Side-chain replacements in a nanobody against a thioredoxin domain-containing protein

The target, a thioredoxin domain-containing protein from Neptunomonas: MSKNQTICDDQSLGLAVSKGAHLVMFGAERCGVCKVIWPQLLAALDERWPSLKLHYIDCEKHQENCAQQGVYSLPVVRLYFDGRLYLEKIQVFSLGPFISDISKLCEQYSVQNEG

The starting nanobody: QVQLVESGGGLVQAGDSLRLSCAASGRTSRLLVMAWFRQAPGKEREFVAAIHLILDDTYYADSVRGRFTISKDNAKNTVNLRMNSLKSEDTAIYYCAAAEQYGESQIQRPSSYDYWGQGTQVTVSS

Predicted starting complex, target first:
């Protein structure tokens, strides 16, 4: 478990991501791709971006929350800054380029907030 | 808050090329995506192409892939649509659109865009 990881089970996601930088993965225990991707995202991002909060939502446990977020297939990974969606990947995607895009957006976000 | 102004439309022959431009002005710092849509008479507005303004990722409708190219000019807050190998089916009003949020599943939906231009006519004669 990384220091920035959050396992969300009882909080509205919209409120959770309204301020700051958040990566949210929608997954499930039966999702084999999810079990491969999530540890790799944690390993790539947690120490590099300590202000980026990493959330995992189990859509088998939280079916209503995932449906409210428009998530109907897994995995879905979303990046939010101050409640605004900046990047989304669904089901099948190349992890390396995705991590690179996250890093570019986090770099830009940190520069804007230093001001 | 944001104004979008398209230019570059006109009448061309099948097989010709044309370049459209969309200039954004106003409070543009929150824009994440700019896109082109088109609407032929009697049809619904359809997605053509989009670009992520930070990552430079591009997206194309299947009907234009390989023929159209979207690009941006950071210094001018403009996006361009280079349209090659034009066909009569490409005849439409072309609209520039912009959004303050990005979602891969939503980029082709007109309802996902916050700002729209007035459109520019492209007519391709055979």
């Amino acid at each position: 478990m990384s220091k920035n990881q959050t396992i969300c089970d009882d909080q509205s996601l919209g409120l959770a991501v309204s301020k700051g930088a958040h990566l949210v993965m929608f997954g499930a225990e039966r999702c084999g791709v999810c079990k491969v991707i999530w540890p790799q995202l944690l390993a790539a991002l947690d120490e590099r971006w300590p202000s980026l909060k990493l959330h995992y939502i189990d859509c088998e446990k939280h079916q209503e929350n995932c449906a409210q977020q428009g998530v109907y297939s897994l995995p879905v990974v979303r990046l939010y800054f101050d409640g605004r969606l900046y990047l989304e990947k669904i089901q099948v995607f190349s992890l390396g380029p995705f991590i690179s895009d996250i890093s570019k957006l986090c770099e830009q976000y940190s520069v804007q907030n230093e001001g | 808050q944001v104004q979008l102004v398209e230019s570059g439309g006109g009448l061309v022959q099948a097989g010709d090329s044309l370049r459209l431009s969309c200039a954004a002005s106003g409070r543009t710092s929150r824009l994440l995506v700019m896109a082109w849509f088109r609407q032929a008479p009697g049809k619904e507005r359809e997605f053509v192409a989009a670009i992520h303004l930070i990552l430079d990722d591009t997206y194309y409708a299947d009907s234009v892939r390989g023929r159209f190219t979207i690009s941006k000019d950071n210094a001018k807050n403009t996006v361009n649509l280079r349209m090659n190998s034009l066909k009569s089916e490409d005849t439409a009003i072309y609209y520039c659109a912009a959004a303050e949020q990005y979602g891969e599943s939503q980029i082709q939906r007109p309802s996902s865009y916050d700002y729209w231009g007035q459109g520019t006519q492209v007519t391709v004669s055979s």

The site combines a target strand, Arg84 to Ile90, with a helix bearing Asp101, Lys104, Leu105 and Gln108. The nanobody's CDR3 runs along the strand, CDR1 meets its Arg84 and Tyr86, and CDR2 reaches both Tyr86 and the helix. Numbering is sequential along each chain and follows no antibody scheme.

All structures and binding effects here are computed, and none has been tested in the laboratory. Each candidate is made from the incumbent, the best design so far, and compared with it. Replacements always refer to the nanobody.

The first candidate is Y102W. Tyr102 in CDR3 forms a backbone hydrogen bond with target Leu85 and rests against Tyr86 and Leu87. Predicted affinity rises, and this becomes the incumbent. Tryptophan keeps those contacts and also reaches target Glu88, so its larger ring probably helps by covering more of the strand.

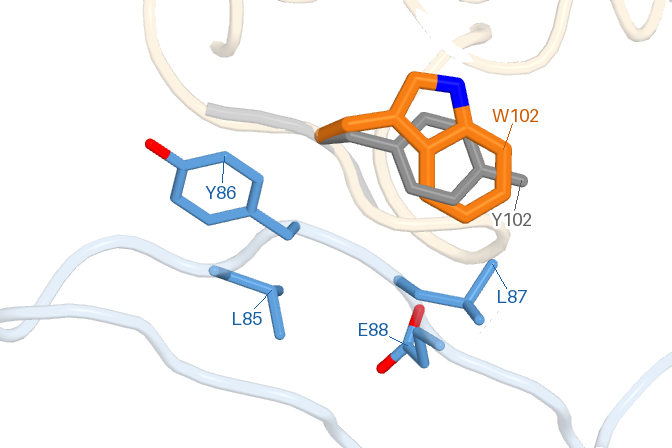
Y102W beside target Leu85 to Glu88, with the old side chain gray, the new one orange and target residues blue. Here and below, any dashes link polar atoms that lie close in one sampled model; the text counts only contacts that most of the models share.

W102P+Q106L changes that tryptophan and CDR3's Gln106, which only grazes target Leu85. Predicted affinity falls sharply. Leu106 finds no lasting contact, Pro102 loses the backbone bond to Leu85, and nanobody Glu104 loses its hydrogen bonds to target Glu88 and Ile90. Proline has no backbone NH to donate, which may disrupt pairing with the strand.

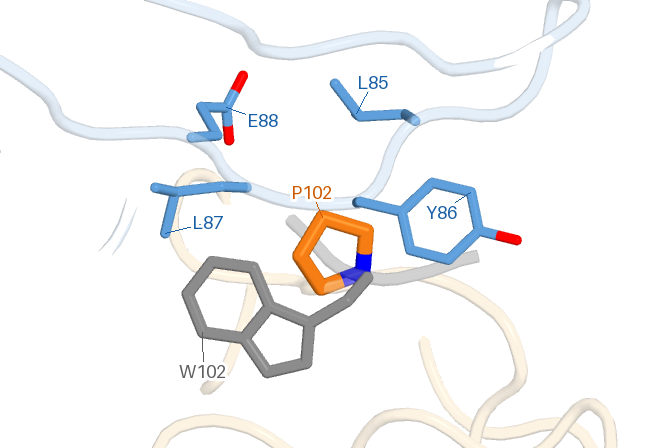
W102P with target Leu85 to Glu88.

In L55Q+G103R, CDR2's Leu55 starts out against target Asp101, Lys104 and Leu105, while CDR3's Gly103 brushes Leu85 and Glu88. The result is a steep fall in predicted affinity. The complex cannot be modeled reliably, leaving no new contacts to interpret.

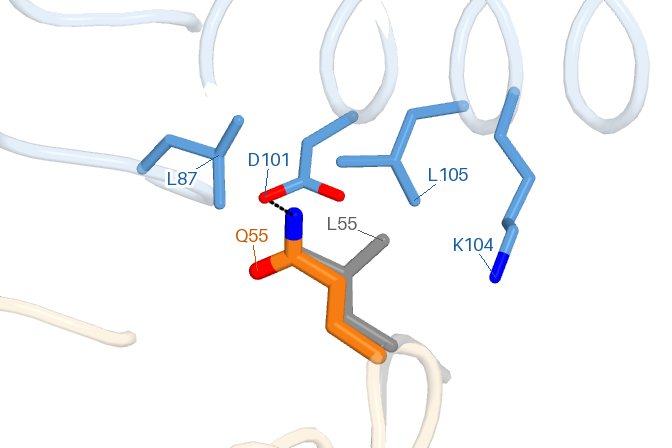
L55Q with target Leu87, Asp101, Lys104 and Leu105.

L55W changes the same helix-facing leucine alone. Predicted affinity falls a long way, and the nanobody's placement becomes uncertain. Tryptophan is hydrophobic too, so the likely problem is its size or shape.

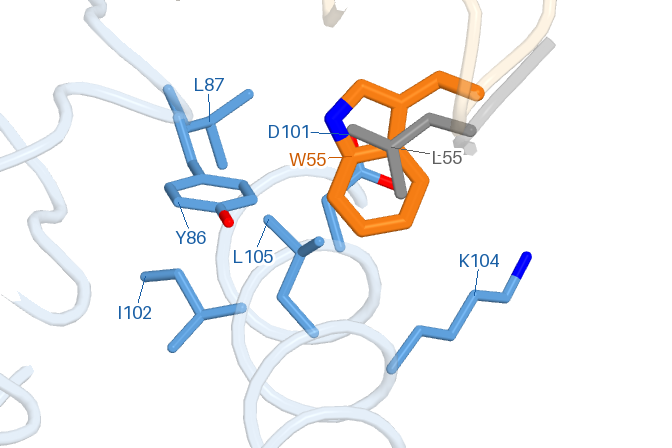
L55W with target Tyr86, Leu87 and nearby helix residues, including Leu105.

G103P replaces the glycine that lightly touches target Leu85 and Glu88. Here predicted affinity falls. Proline makes no stable contact, and despite added packing elsewhere, neighboring Glu104 loses its hydrogen bonds to target Glu88 and Ile90. The loop may need a backbone conformation that proline's ring forbids.

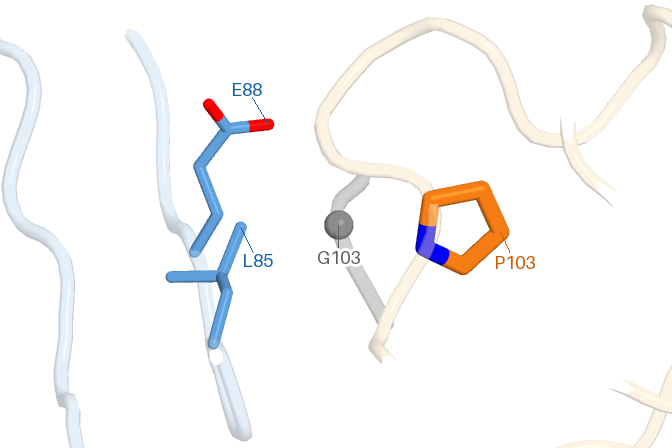
G103P with target Leu85 and Glu88.

L32F+E104H alters CDR1's Leu32, which lies against target Tyr86, and Glu104, which hydrogen-bonds to target Glu88 and Ile90. A large fall in predicted affinity follows. No dependable binding arrangement emerges, and either crowding at Tyr86 or the missing glutamate could be responsible.

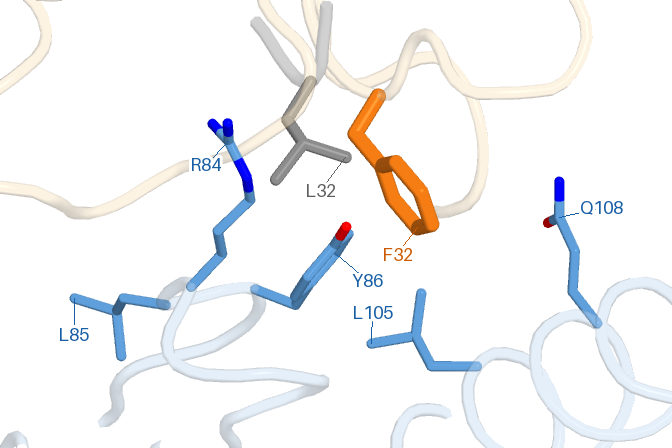
L32F with target Arg84, Leu85, Tyr86, Leu105 and Gln108.

L32Y+D57L changes the leucine on target Tyr86 together with CDR2's Asp57, which sits near the like-charged target Asp101. Predicted affinity falls far below the incumbent's. With the modeled position unreliable, any benefit from removing the charge is hidden.

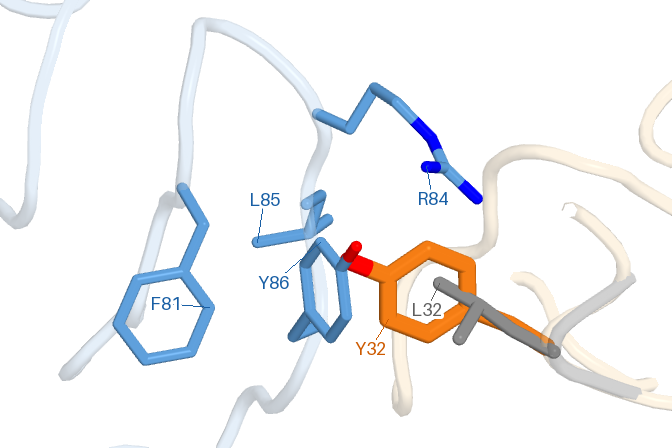
L32Y, laid onto the earlier design's pose, with target Phe81, Arg84, Leu85 and Tyr86.

L32Y+L55F puts aromatic rings in place of the leucines contacting target Tyr86 and the helix. Predicted affinity falls heavily, again without a trustworthy model. Both positions may lack room for a ring, though their effects cannot be separated.

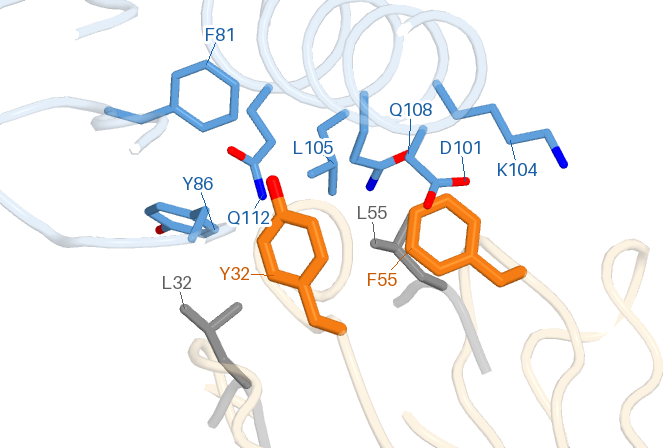
L32Y+L55F with target residues including Tyr86, Asp101, Lys104 and Leu105.

D57H+W102M replaces the aspartate near target Asp101 and the tryptophan spread over Tyr86 to Glu88. This pair raises predicted affinity and becomes the incumbent. His57 touches and hydrogen-bonds to target Asp101, while Met102 keeps the backbone bond to Leu85 but gives up the ring's packing. Turning repulsion into a hydrogen bond is a plausible source of the gain, although neither replacement is tested alone.

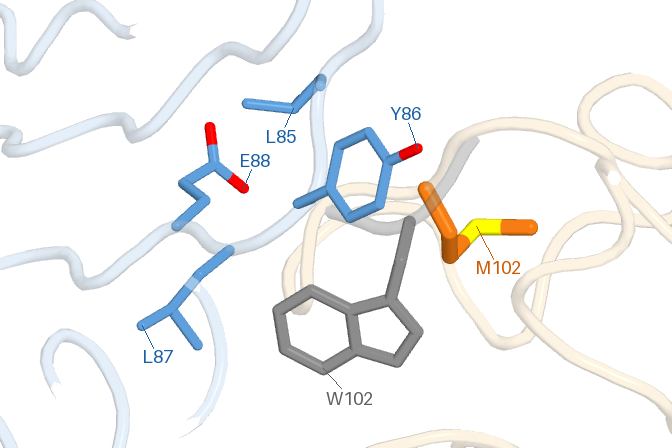
W102M with target Leu85 to Glu88.

L55R+S105K puts positive charges at the helix-facing Leu55 and at CDR3's Ser105, which hydrogen-bonds to target Glu88 through both backbone and side chain. Predicted affinity falls steeply. No convincing complex forms in the model, so the target's nearby acidic residues appear insufficient to accommodate these long, basic side chains.

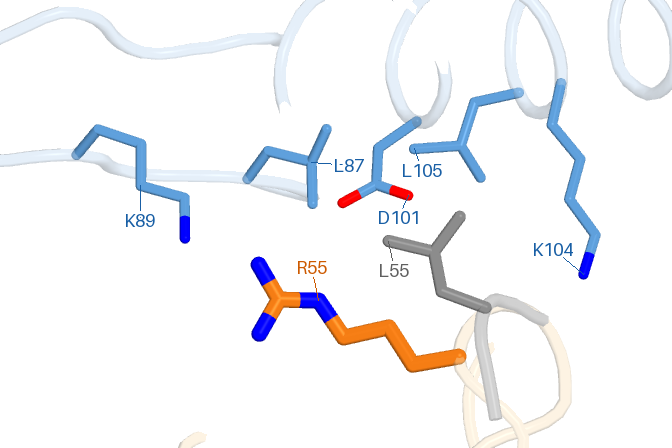
L55R with target Leu87, Lys89, Asp101, Lys104 and Leu105.

I54L+S105N changes the same serine and CDR2's Ile54, which contacts target Tyr86, Leu105 and Gln108. The candidate's predicted affinity falls. Leu54 keeps Tyr86 and Leu105 but leaves Gln108, and Asn105 trades the hydrogen bonds to target Glu88 for contact with Ile90. Those lost bonds seem the likelier cost.

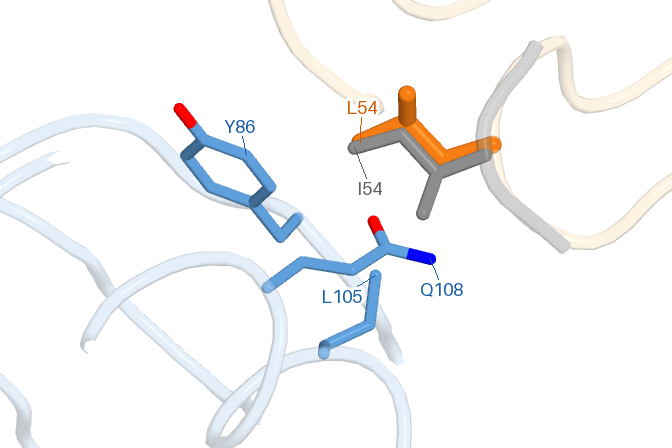
I54L with target Tyr86, Leu105 and Gln108.

I54L+M102A pairs the same isoleucine replacement with one at Met102, whose backbone bonds to target Leu85. Predicted affinity rises, making this the incumbent. Leu54 packs as in the previous candidate. Ala102 touches target Tyr86 and forms backbone bonds with both Leu85 and Leu87, while nanobody Glu104 regains a bond to the Ile90 backbone. A small side chain may let CDR3 pair more closely with the strand, though Leu54 may contribute too.

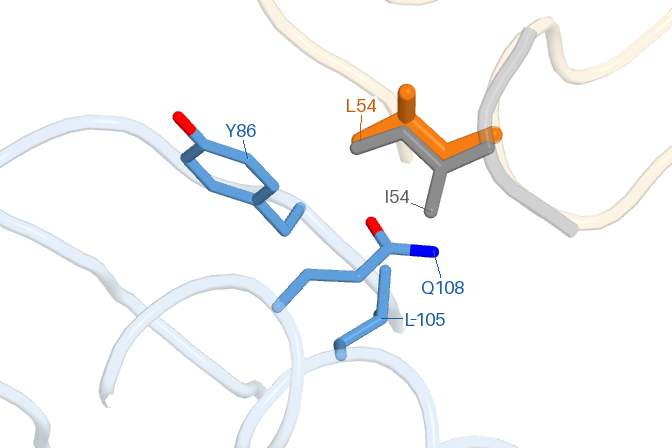
I54L with target Tyr86, Leu105 and Gln108.

E100D+S105D changes CDR3's Glu100, whose backbone bonds to target Arg84, and the serine bonded to Glu88. Predicted affinity falls. Both backbone bonds survive, but the side-chain bond to Glu88 disappears, as do Ala102's bond to target Leu87 and Glu104's salt bridge with target Lys89. An acid beside Glu88 is probably a poor substitute for a hydroxyl donor.

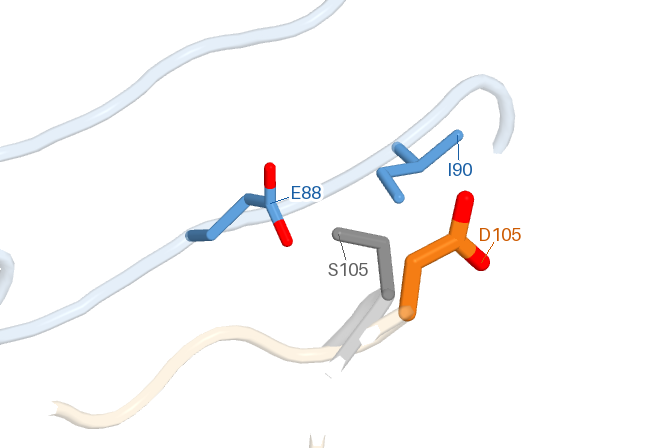
S105D with target Glu88 and Ile90.

L54K replaces the leucine lying on target Tyr86 and Leu105. Predicted affinity holds about level, and the incumbent stays. Lysine leaves Tyr86, keeps Leu105 and gains a backbone bond to target Gln108. Its long carbon chain may preserve enough packing for the trade to balance.

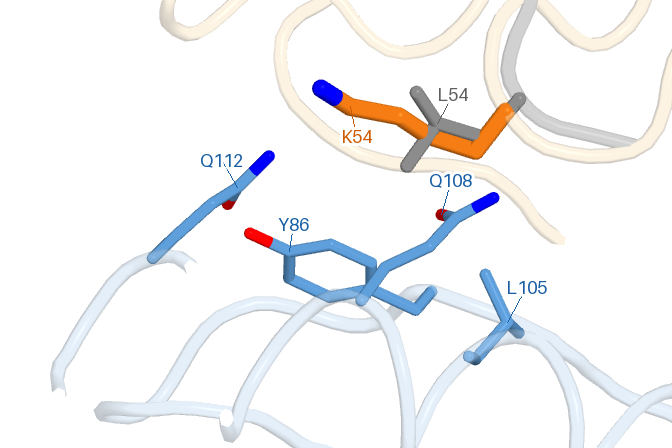
L54K with target Tyr86, Leu105, Gln108 and Gln112.

A102L+E104R changes the alanine paired with target Leu85 and Leu87, and the glutamate engaging Glu88, Lys89 and Ile90. The fall in predicted affinity is large. Leu102 packs more widely but loses the Leu87 backbone bond. Arg104 abandons the strand for target Gln68, Gln69 and the like-charged Arg78. Since position 102 has accepted bulky residues before, the charge reversal is the stronger suspect.

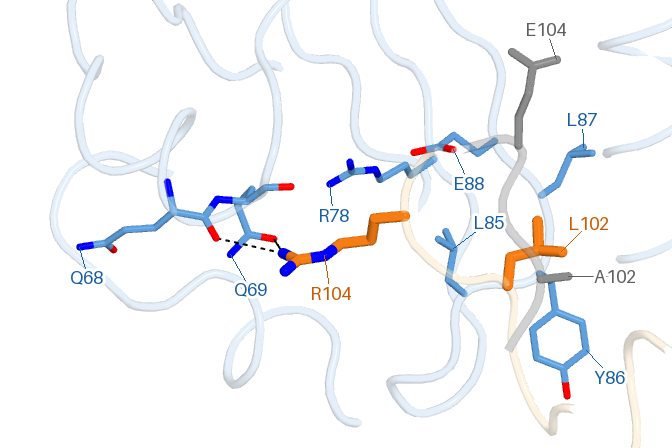
A102L+E104R, with the old binder laid onto the new pose, beside target Gln68, Gln69, Arg78 and Leu85 to Glu88.

L54E+G103I replaces the leucine on target Tyr86 and Leu105 and the glycine skimming Leu85 and Glu88. Predicted affinity falls for this pair. Glu54 exchanges its packing for a backbone bond to target Lys104. Ile103 adds little contact, and CDR3's bonds to target Leu87 and Ile90 are lost. Both reduced hydrophobic contact and a stiffer loop could contribute.

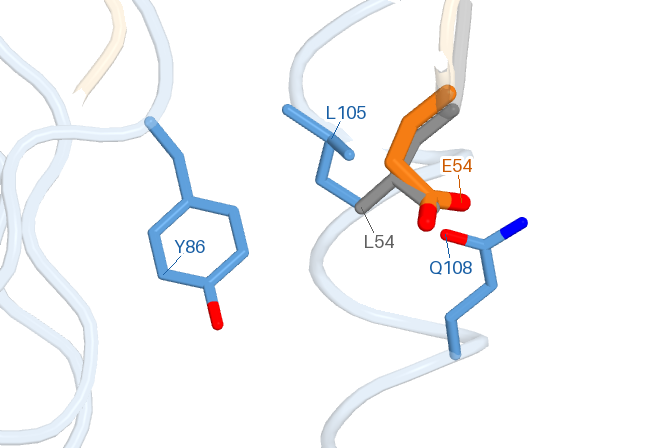
L54E with target Tyr86, Leu105 and Gln108.

L32V+Q101W alters the leucine on target Tyr86 and CDR3's Gln101, now resting on target Leu85. Again predicted affinity falls. Both new residues keep their partners, but Ala102 loses its Tyr86 contact and Leu87 bond, and nanobody Leu55 leaves Leu87. This suggests a shifted fit, whose cause the contacts do not reveal.

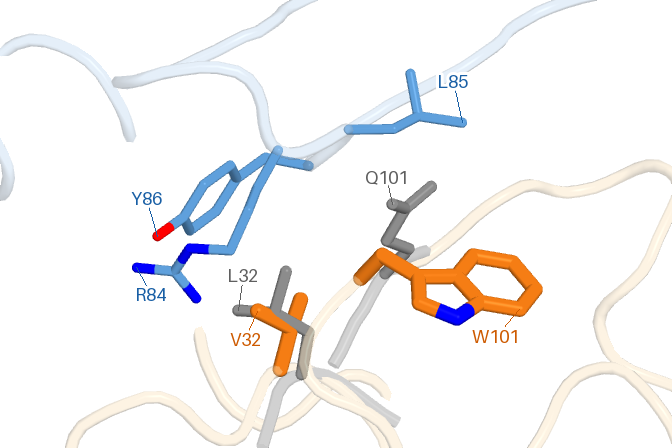
L32V+Q101W with target Arg84, Leu85 and Tyr86.

L32R+E104D changes Leu32, on target Tyr86, and the glutamate that salt-bridges target Lys89. Predicted affinity falls. Arg32 packs against and hydrogen-bonds to Tyr86, but nanobody Arg30 and Glu100 lose their backbone bonds to target Arg84. Asp104 keeps the salt bridge yet misses the Ile90 backbone, perhaps because it is shorter.

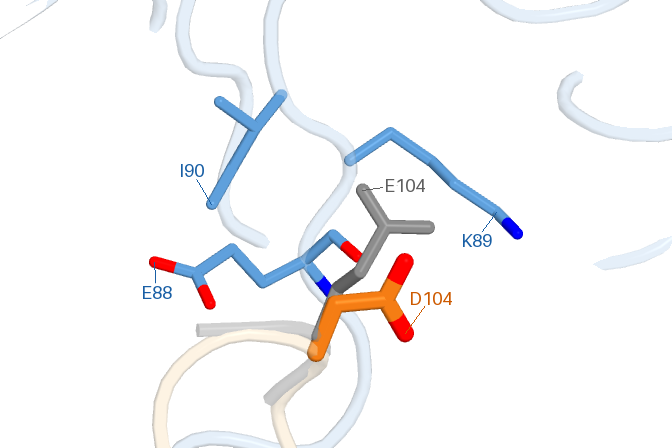
E104D with target Glu88, Lys89 and Ile90.

The best design overall carries I54L+D57H+Y102A relative to the start. Its predicted affinity is far higher, and its interface is modeled with confidence.

Its sequence: QVQLVESGGGLVQAGDSLRLSCAASGRTSRLLVMAWFRQAPGKEREFVAAIHLLLDHTYYADSVRGRFTISKDNAKNTVNLRMNSLKSEDTAIYYCAAAEQAGESQIQRPSSYDYWGQGTQVTVSS

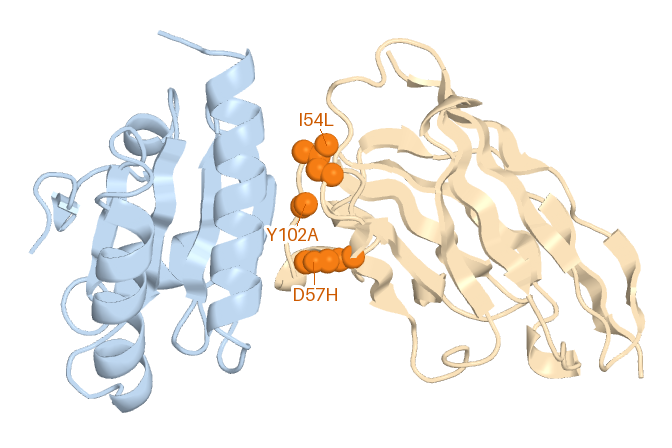
The whole final complex, with the target pale blue, the binder pale orange and side chains that differ from the start as orange spheres.

The predictions favor a binder whose CDR3 backbone pairs with the target strand at Leu85 and Leu87. Alanine at nanobody position 102 suits this, although larger residues can serve. Next to it, they favor glycine at 103, glutamate at 104 to reach target Lys89 and Ile90, and serine at 105 to donate a hydrogen bond to target Glu88. Nanobody Arg30, His52 and Glu100 supply further bonds to target Arg84 and Tyr86.

Around target Tyr86 and the helix, the models prefer medium-sized aliphatic side chains, with leucine at nanobody positions 32 and 55. Position 54 is more tolerant, accepting lysine about as well as leucine. At 57, they favor a hydrogen-bonding partner for target Asp101, such as histidine, over another acid.

The predictions argue against proline at 102 or 103, aromatic rings at 32 or 55, polar or charged residues at 55, and giving up Glu104 or Ser105. Much of this evidence comes from paired replacements, so the cautions best supported on their own concern tryptophan at 55 and proline at 103.